# Side-chain chemistry at the interface with a bacterial response regulator receiver protein

The site on this bacterial response regulator receiver protein posed a problem of mixed chemistry. Nonpolar helical surface lay beside lysines, aspartates and polar loops, and a binder had to cover the former while leaving the latter either paired or in water. Here, changes to a 90-residue minibinder were tried in succession, each candidate being built on and compared with the best design so far, the incumbent. All structures and binding effects described were inferred by computation, and none was observed experimentally.

Target sequence: MSEKQLILTVDTNHHNLKLLNKFLEKEGYQTISANSLEELDQILNQSLKIQLVLLDLTGFKSSIWERCEQIKNRQIPFLVISPRQNTVIQQASLAHGARSMLIKPLAIKQFLGLIKSFLKD

Starting binder: MYVLKVKGKEFEAEDKEEALKVIKRSLIRAKKNGEKILVAEISLEGEEPSSFKVRFRFEDGAIIVSVLEFNSDKFIDVLLELYLGMSVND

In silico complex, binder last:
């Protein structure tokens, strides 16, 4: 039996989180979600074995970068979801420790393939 | 069959691919007209009414997709395609 890997999803839009979580759970992952900095801080203060973080930074203010640094310092890979055109968020994300960008547009297979590349099977 | 409501107009599509084409054409028109936001409500007709609603916001040449609501797991794949795949090039 394989152990389910835990993915943290971060987005200020609760419905986006519901969408991502339902998809990832269908694909065999366990999920936990934050839709605010306070929820993110609460999760990061727990002793959870988070193996990947997916962040959509739309709607977060610049204080999100401090949390990105905390995730980096815990050696948890995080990926930032960004449209191709938003090069500012892409540069800032990499500067603050994002392991990679998930650059839209993406096919669902490409999205899942990128996620799997940062996780053990 | 899908019924799409966009800017007070209704469109019919017989499958997901046609519904996505209607949405894409609506996005292209909205961008050309200088609109900042487009809201689309999509329904599947049948025994149990099911629908989803999405907002598209144009920002710096990108489209920000926000799911506003959905009431059925049957929409996960189409919603994820919209969330991941909406690019209307400049």
């Amino acid at each position: 039996m394989s152990e389910k890997q835990l993915i943290l999803t971060v987005d200020t839009n609760h419905h986006n989180l519901k969408l991502l979580n339902k998809f990832l759970e269908k694909e065999g992952y366990q999920t936990i979600s934050a839709n605010s900095l306070e929820e993110l801080d609460q999760i990061l203060n727990q002793s959870l074995k988070i193996q990947l973080v997916l962040l959509d930074l739309t709607g977060f203010k610049s204080s999100i970068w401090e949390r990105c640094e905390q995730i980096k310092n815990r050696q948890i890979p995080f990926l930032v979801i960004s449209p191709r055109q938003n090069t500012v968020i892409q540069q800032a994300s990499l500067a603050h420790g994002a392991r990679s960008m998930l650059i839209k547009p993406l096919a669902i297979k490409q999205f899942l393939g990128l996620i799997k590349s940062f996780l053990k099977d | 069959m899908y019924v799409l409501k966009v800017k007070g107009k209704e469109f019919e599509a017989e499958d997901k691919e046609e519904a996505l084409k209607v949405i894409k054409r609506s996005l292209i028109r909205a961008k050309k007209n200088g609109e900042k936001i487009l809201v689309a409500e999509i329904s599947l007709e049948g025994e149990e009414p099911s629908s989803f609603k999405v907002r598209f916001r144009f920002e710096d040449g990108a489209i920000i997709v926000s799911v506003l609501e959905f009431n059925s797991d049957k929409f996960i794949d189409v919603l994820l395609e919209l969330y991941l795949g909406m690019s209307v090039n400049d």

In the starting model, the binder's fifth strand ran past target N13, H15 and N16. Its second helix lay across target L19, F23, I108 and F111, with binder Y83 donating a hydrogen bond to target D56. Every change below refers to the binder.

## The second helix and its flanking residues

The first candidate carried F70->V/L84->F. Strand residue F70 had rested against target K18, L19 and K22, while helix residue L84 met target L106, I108 and F111 and shared a backbone hydrogen bond with L106. Predicted affinity fell sharply. Valine only grazed target H15, and F84 kept the backbone bond but traded packing against L106 and I108 for K104. Lost coverage at position 70 was a plausible cause, although either change could have contributed.

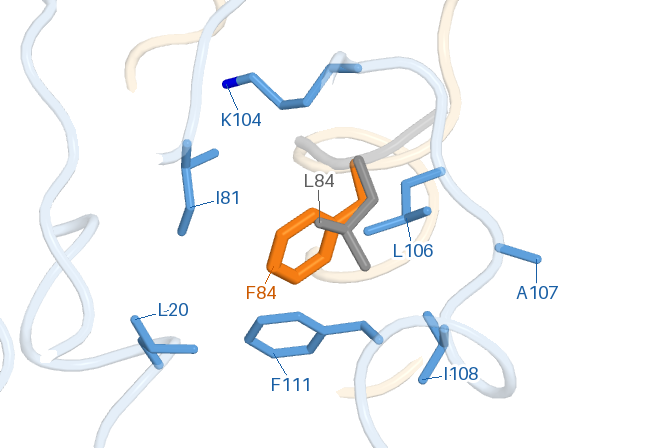
L84->F beside target K104, L106, I108 and F111, with the old side chain gray, the new one orange and target residues blue. Each close-up shows one of several predicted models, with close polar atoms joined by dashes; the text follows the consensus of the predictions, so the two can differ.

G85->D placed an acid on the helix where glycine had scarcely reached target P105 and L106. Predicted affinity fell. The aspartate lay against target L106 and A107, and binder A62 lost target P83 and Q85. These nonpolar neighbors probably offered little compensation for taking a carboxylate partly out of water.

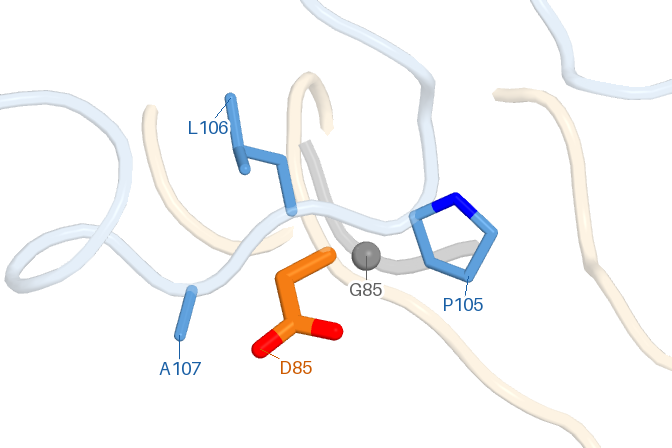
G85->D near target P105, L106 and A107.

G61->Q/L84->M altered a loop glycine, whose backbone bonded to target Q85, together with the leucine against target L106, I108 and F111. The result was a fall in predicted affinity. Both backbone bonds survived, but methionine reached target K104 instead of I108, and binder Y83 lost target I81. A poorer fit at the helix end may have mattered, though the loop change could not be excluded.

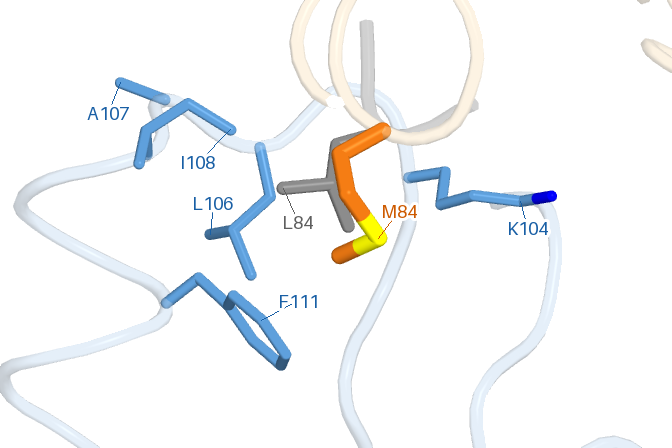
L84->M among target K104, L106, I108 and F111.

Next came I76->Q/L80->H, on the helix face. I76 had covered target L19, K22 and F23, and L80 had contacted target F23, I108 and F111. Predicted affinity fell steeply, and the binder could not be placed reliably. Polar groups over this largely hydrophobic patch were the likely difficulty, but their separate effects were unresolved.

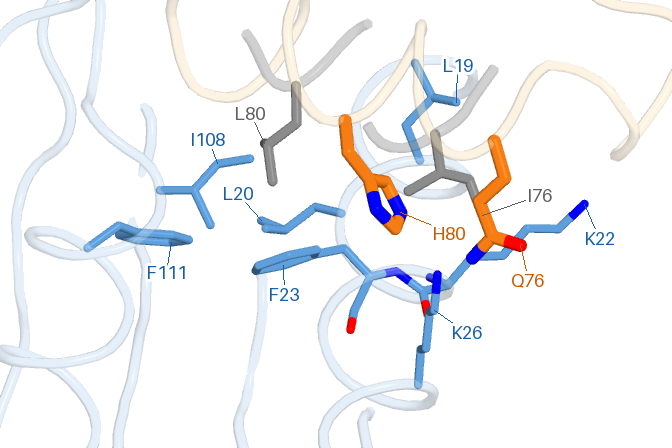
I76->Q/L80->H with target L19, K22, F23, I108 and F111.

S87->D changed a serine in the loop after the helix, previously only in marginal contact with target P105. Predicted affinity rose, and this candidate became the incumbent. The aspartate formed a salt bridge with target R84, and binder I64 gained contact with target T58. Pairing charges at the rim, where both could stay partly hydrated, probably helped.

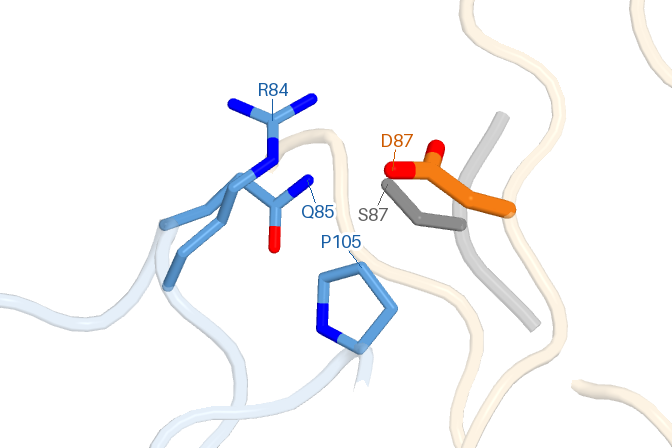
S87->D near target R84, Q85 and P105.

## The fifth strand and the adjoining helix face

F70->E replaced the ring lying against target K18, L19 and K22. There was a large fall in predicted affinity. Glutamate made a salt bridge with K18 but gave up the ring's packing, and binder I76 lost target L19. The ion pair apparently could not replace broad contact with a leucine and the hydrocarbon stems of the lysines.

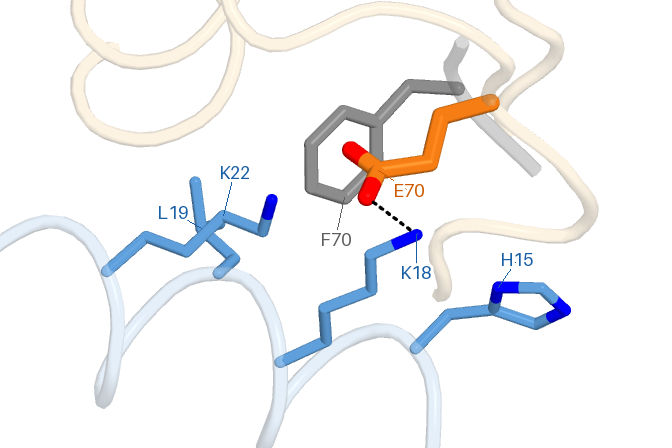
F70->E beside target H15, K18, L19 and K22.

With S66->R, a strand serine that had only brushed target N13 and N16 became long and positive. Predicted affinity fell. Arginine leaned against N13, but binder I64 lost target T58 and the bridge from binder D87 to target R84 disappeared. The added bulk may have shifted the binder enough to disturb those contacts.

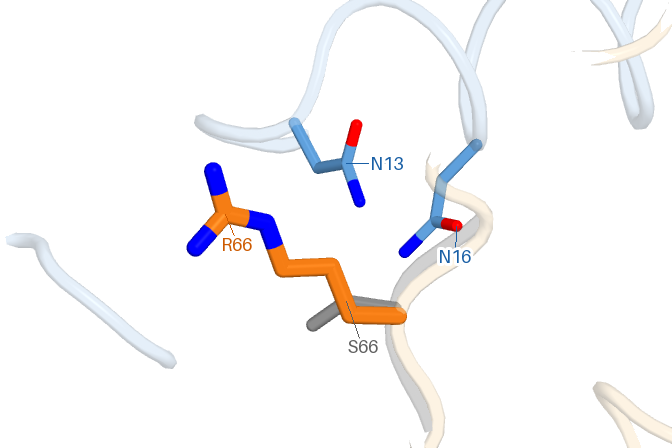
S66->R near target N13 and N16.

L68->I/L84->F changed a strand residue that bonded to target H15 through its backbone, along with the helix leucine facing target L106, I108 and F111. Predicted affinity fell markedly. Both backbone bonds persisted, and F84 reached target L20 and K104 while losing I108. Every replacement of L84 had surrendered I108, suggesting that leucine's shape suited this spot, although none was tested alone.

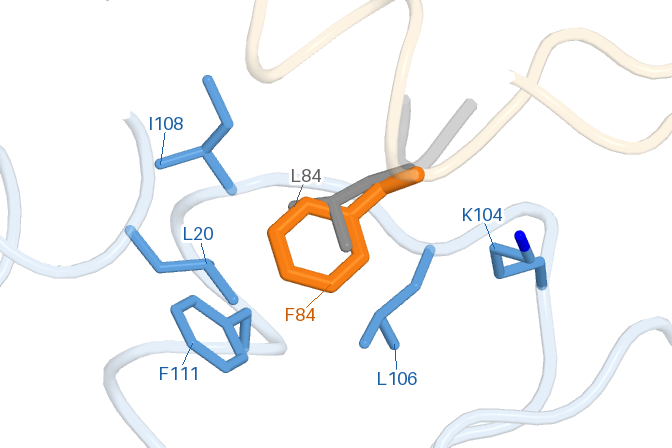
L84->F among target L20, K104, L106, I108 and F111.

I76->K put a positive charge where isoleucine had met target L19, K22 and F23. Predicted affinity fell by a wide margin. Lysine retained only a glancing contact with L19, and the salt bridge between binder D77 and target K26 was lost. Repulsion from the target's nearby lysines probably compounded the loss of nonpolar packing.

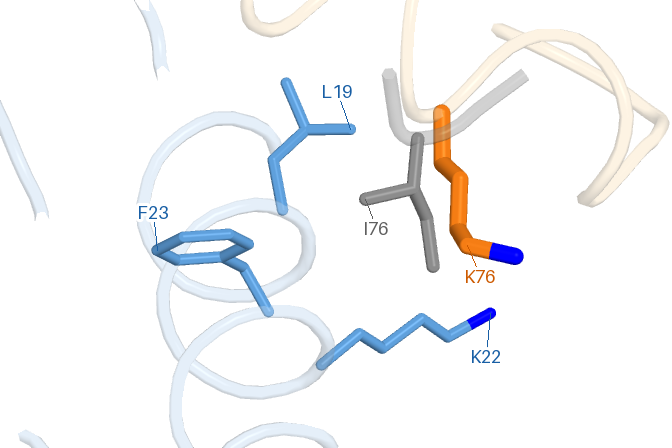
I76->K facing target L19, K22 and F23.

In A62->G/L80->F, the strand alanine had touched target P83 and Q85, and the helix leucine target L19, F23 and I108. A steep fall in predicted affinity followed. Glycine hardly reached target R84. The ring added target L20 and F111, yet binder I76 lost target L19 and binder V67 lost its bond to target N13. Crowding by the ring and a loosened strand were both possible explanations.

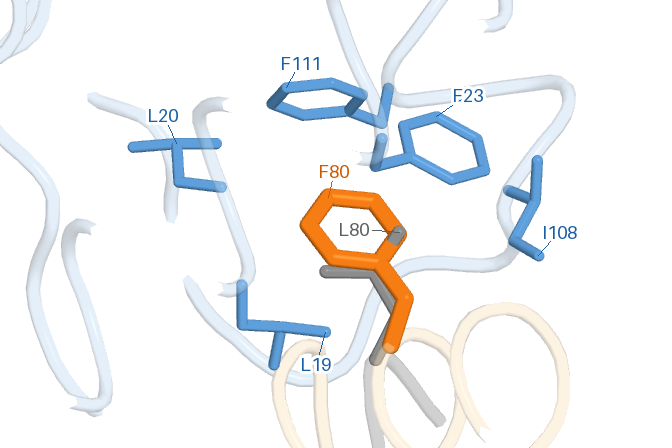
L80->F against target L19, L20, F23, I108 and F111.

V67->A/L80->Y involved that same leucine and a strand valine, which had lain against target H15 and made backbone bonds to target N13 and N16. Predicted affinity fell sharply, and no dependable binding arrangement emerged. Tyrosine may have forced bulk and a hydroxyl into the nonpolar patch while alanine reduced the strand's packing, but no contacts were available to check this.

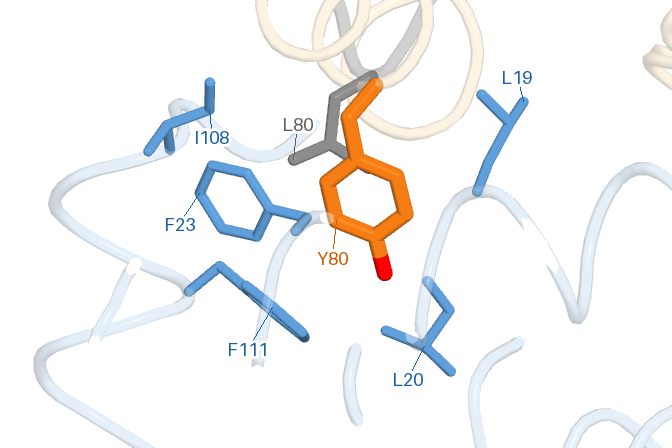
L80->Y with target L19, L20, F23, I108 and F111.

L79->F enlarged a helix residue whose target partner had been L19. Predicted affinity rose, making this the incumbent, with D87 retained. The ring spanned target N16, L19 and L20, and binder F52 and V67 also came against L19. It seemed to fill spare room and complete a nonpolar cluster around that leucine, outweighing some losses along the strand.

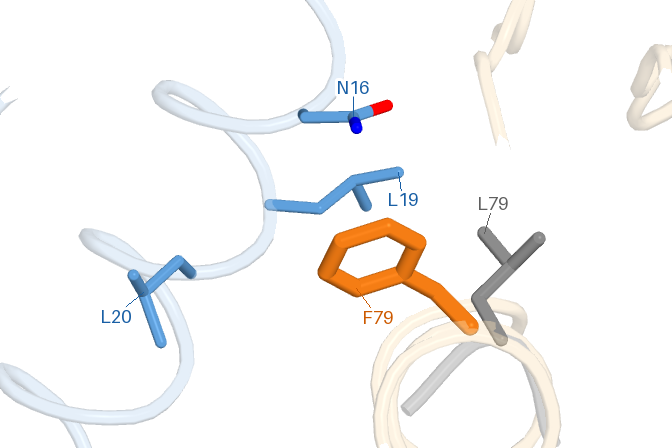
L79->F beside target N16, L19 and L20.

## Polar margins and the hydrophobic center

I64->K introduced a charge at a strand position that had contacted target P83. Predicted affinity was essentially unchanged, and the incumbent stood. Lysine formed salt bridges with target D11 and D56 and touched T58, while binder L80 lost target F111 and binder L84 lost target I108. Dehydrating the charges, together with the lost packing, may have canceled the electrostatic gain.

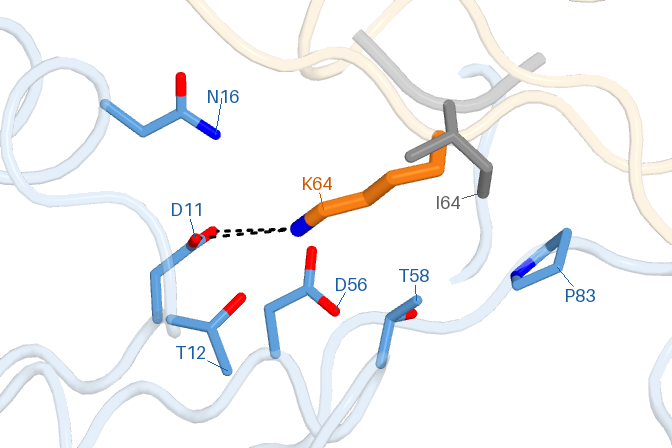
I64->K near target D11, D56, T58 and P83.

P49->S/D87->S changed a loop proline with no persistent target contact and reversed the earlier change at position 87. In the incumbent, D87 touched target P105 but no longer showed its salt bridge. Predicted affinity held level, so neither change was kept. S49 remained without a stable partner and S87 still met P105, suggesting that the aspartate's benefit depended on the surrounding design.

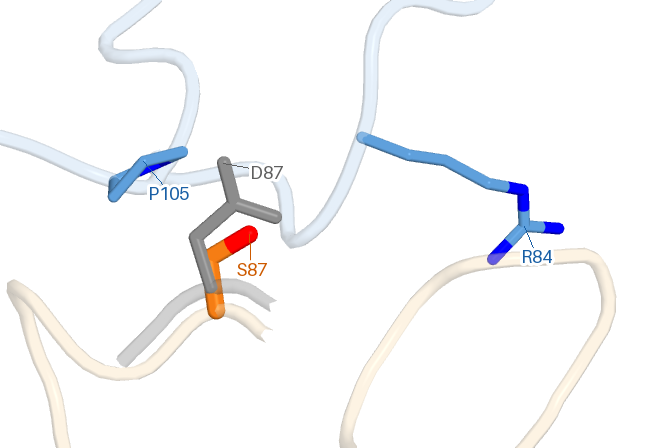
D87->S near target R84 and P105.

V67->E replaced the valine that now contacted target H15 and L19 and bonded through its backbone to target N16. Predicted affinity fell. Glutamate kept those contacts and added a hydrogen bond to H15. However, binder F52 lost target L19, binder L68 its bond to H15, and binder F70 target K18. A charge beside the nonpolar cluster probably unsettled its neighbors.

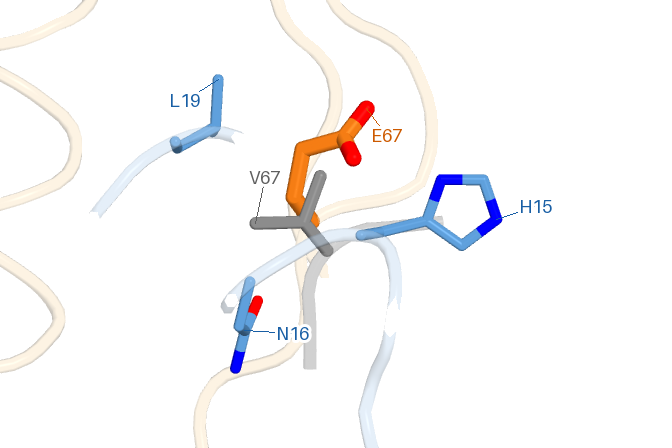
V67->E beside target H15, N16 and L19.

L80->F was then tried alone, at a leucine touching target F23, I108 and F111. Predicted affinity showed a clear fall. The ring kept these partners and added target L20, but binder F79 lost L20, F52 lost target L19 and L84 lost target I108. It appeared to displace neighboring side chains, consistent with the poor showing of every candidate bearing a ring here.

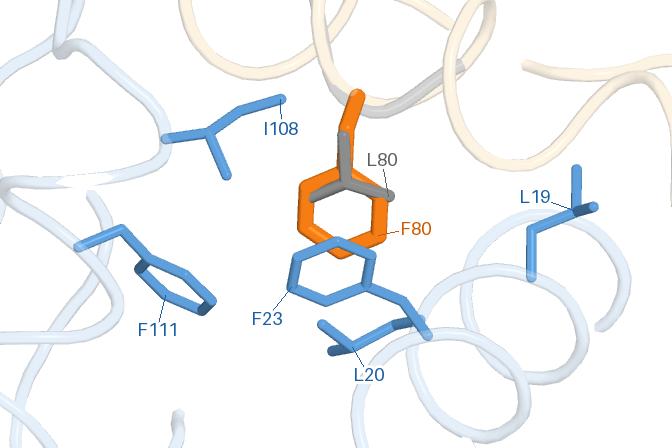
L80->F among target L19, L20, F23, I108 and F111.

D60->H/I76->H changed a loop aspartate that had just skimmed target R84 and the isoleucine against target K22 and F23. Predicted affinity stayed about the same, and the incumbent remained. H60 was still peripheral, whereas H76 spread over target L19, K22, F23 and K26 as binder D77 lost its bridge to K26. A flat, largely neutral ring may have preserved packing that flexible glutamine or lysine could not, although the background design also differed.

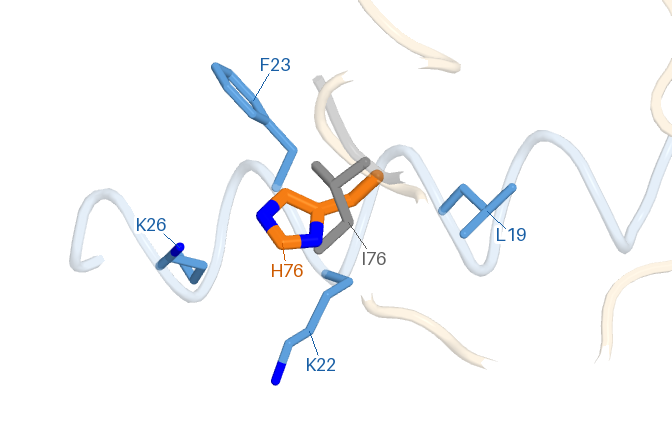
I76->H against target L19, K22, F23 and K26.

K36->D/E81->D reversed the charge of a loop lysine with no lasting target contact and shortened a helix glutamate lying against target I108. Predicted affinity rose, and both changes entered the incumbent. D36 had no steady partner, D81 still touched I108, and binder G61 regained its backbone bond to target Q85, while some helix packing was lost. These contacts did not explain the gain. A more negative binder might have suited the site's basic residues, but neither change was isolated.

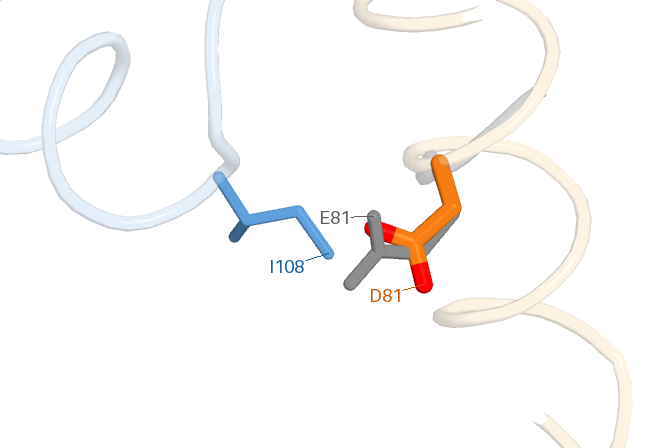
E81->D beside target I108.

## The assembled interface

The best design overall carried K36->D/L79->F/E81->D/S87->D. Its predicted affinity was far above that of the starting binder, and its interface was modelled with confidence, including the salt bridge from binder D87 to target R84.

Final binder: MYVLKVKGKEFEAEDKEEALKVIKRSLIRAKKNGEDILVAEISLEGEEPSSFKVRFRFEDGAIIVSVLEFNSDKFIDVFLDLYLGMDVND

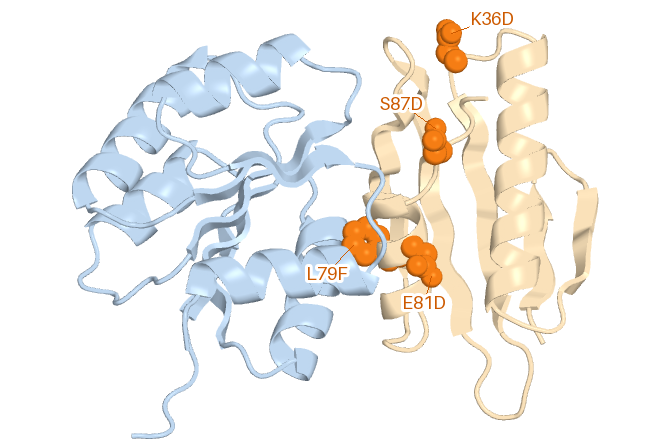
The whole final complex, with the target pale blue, the binder pale orange and side chains differing from the start shown as orange spheres.

The predictions favored a closely fitted nonpolar center over target L19, L20, F23, I108 and F111. On the binder, this meant aromatic rings at 70 and 79, valine at 67, leucine at 80 and probably at 84, and a side chain able to pack at 76, either isoleucine or possibly histidine. Backbone bonds from the strand to target N13, H15 and N16, and from binder L84 to target L106, framed this center, as did the hydrogen bond from binder Y83 to target D56.

At the rim, the models favored binder acids at 73, 77 and, less consistently, 87, facing target K22, K26 and R84, respectively. They argued against rings at binder position 80, lysine at 76, arginine at 66, and acids at 67, 70 or 85. A new salt bridge or hydrogen bond brought no predicted gain when it came at the expense of the central packing.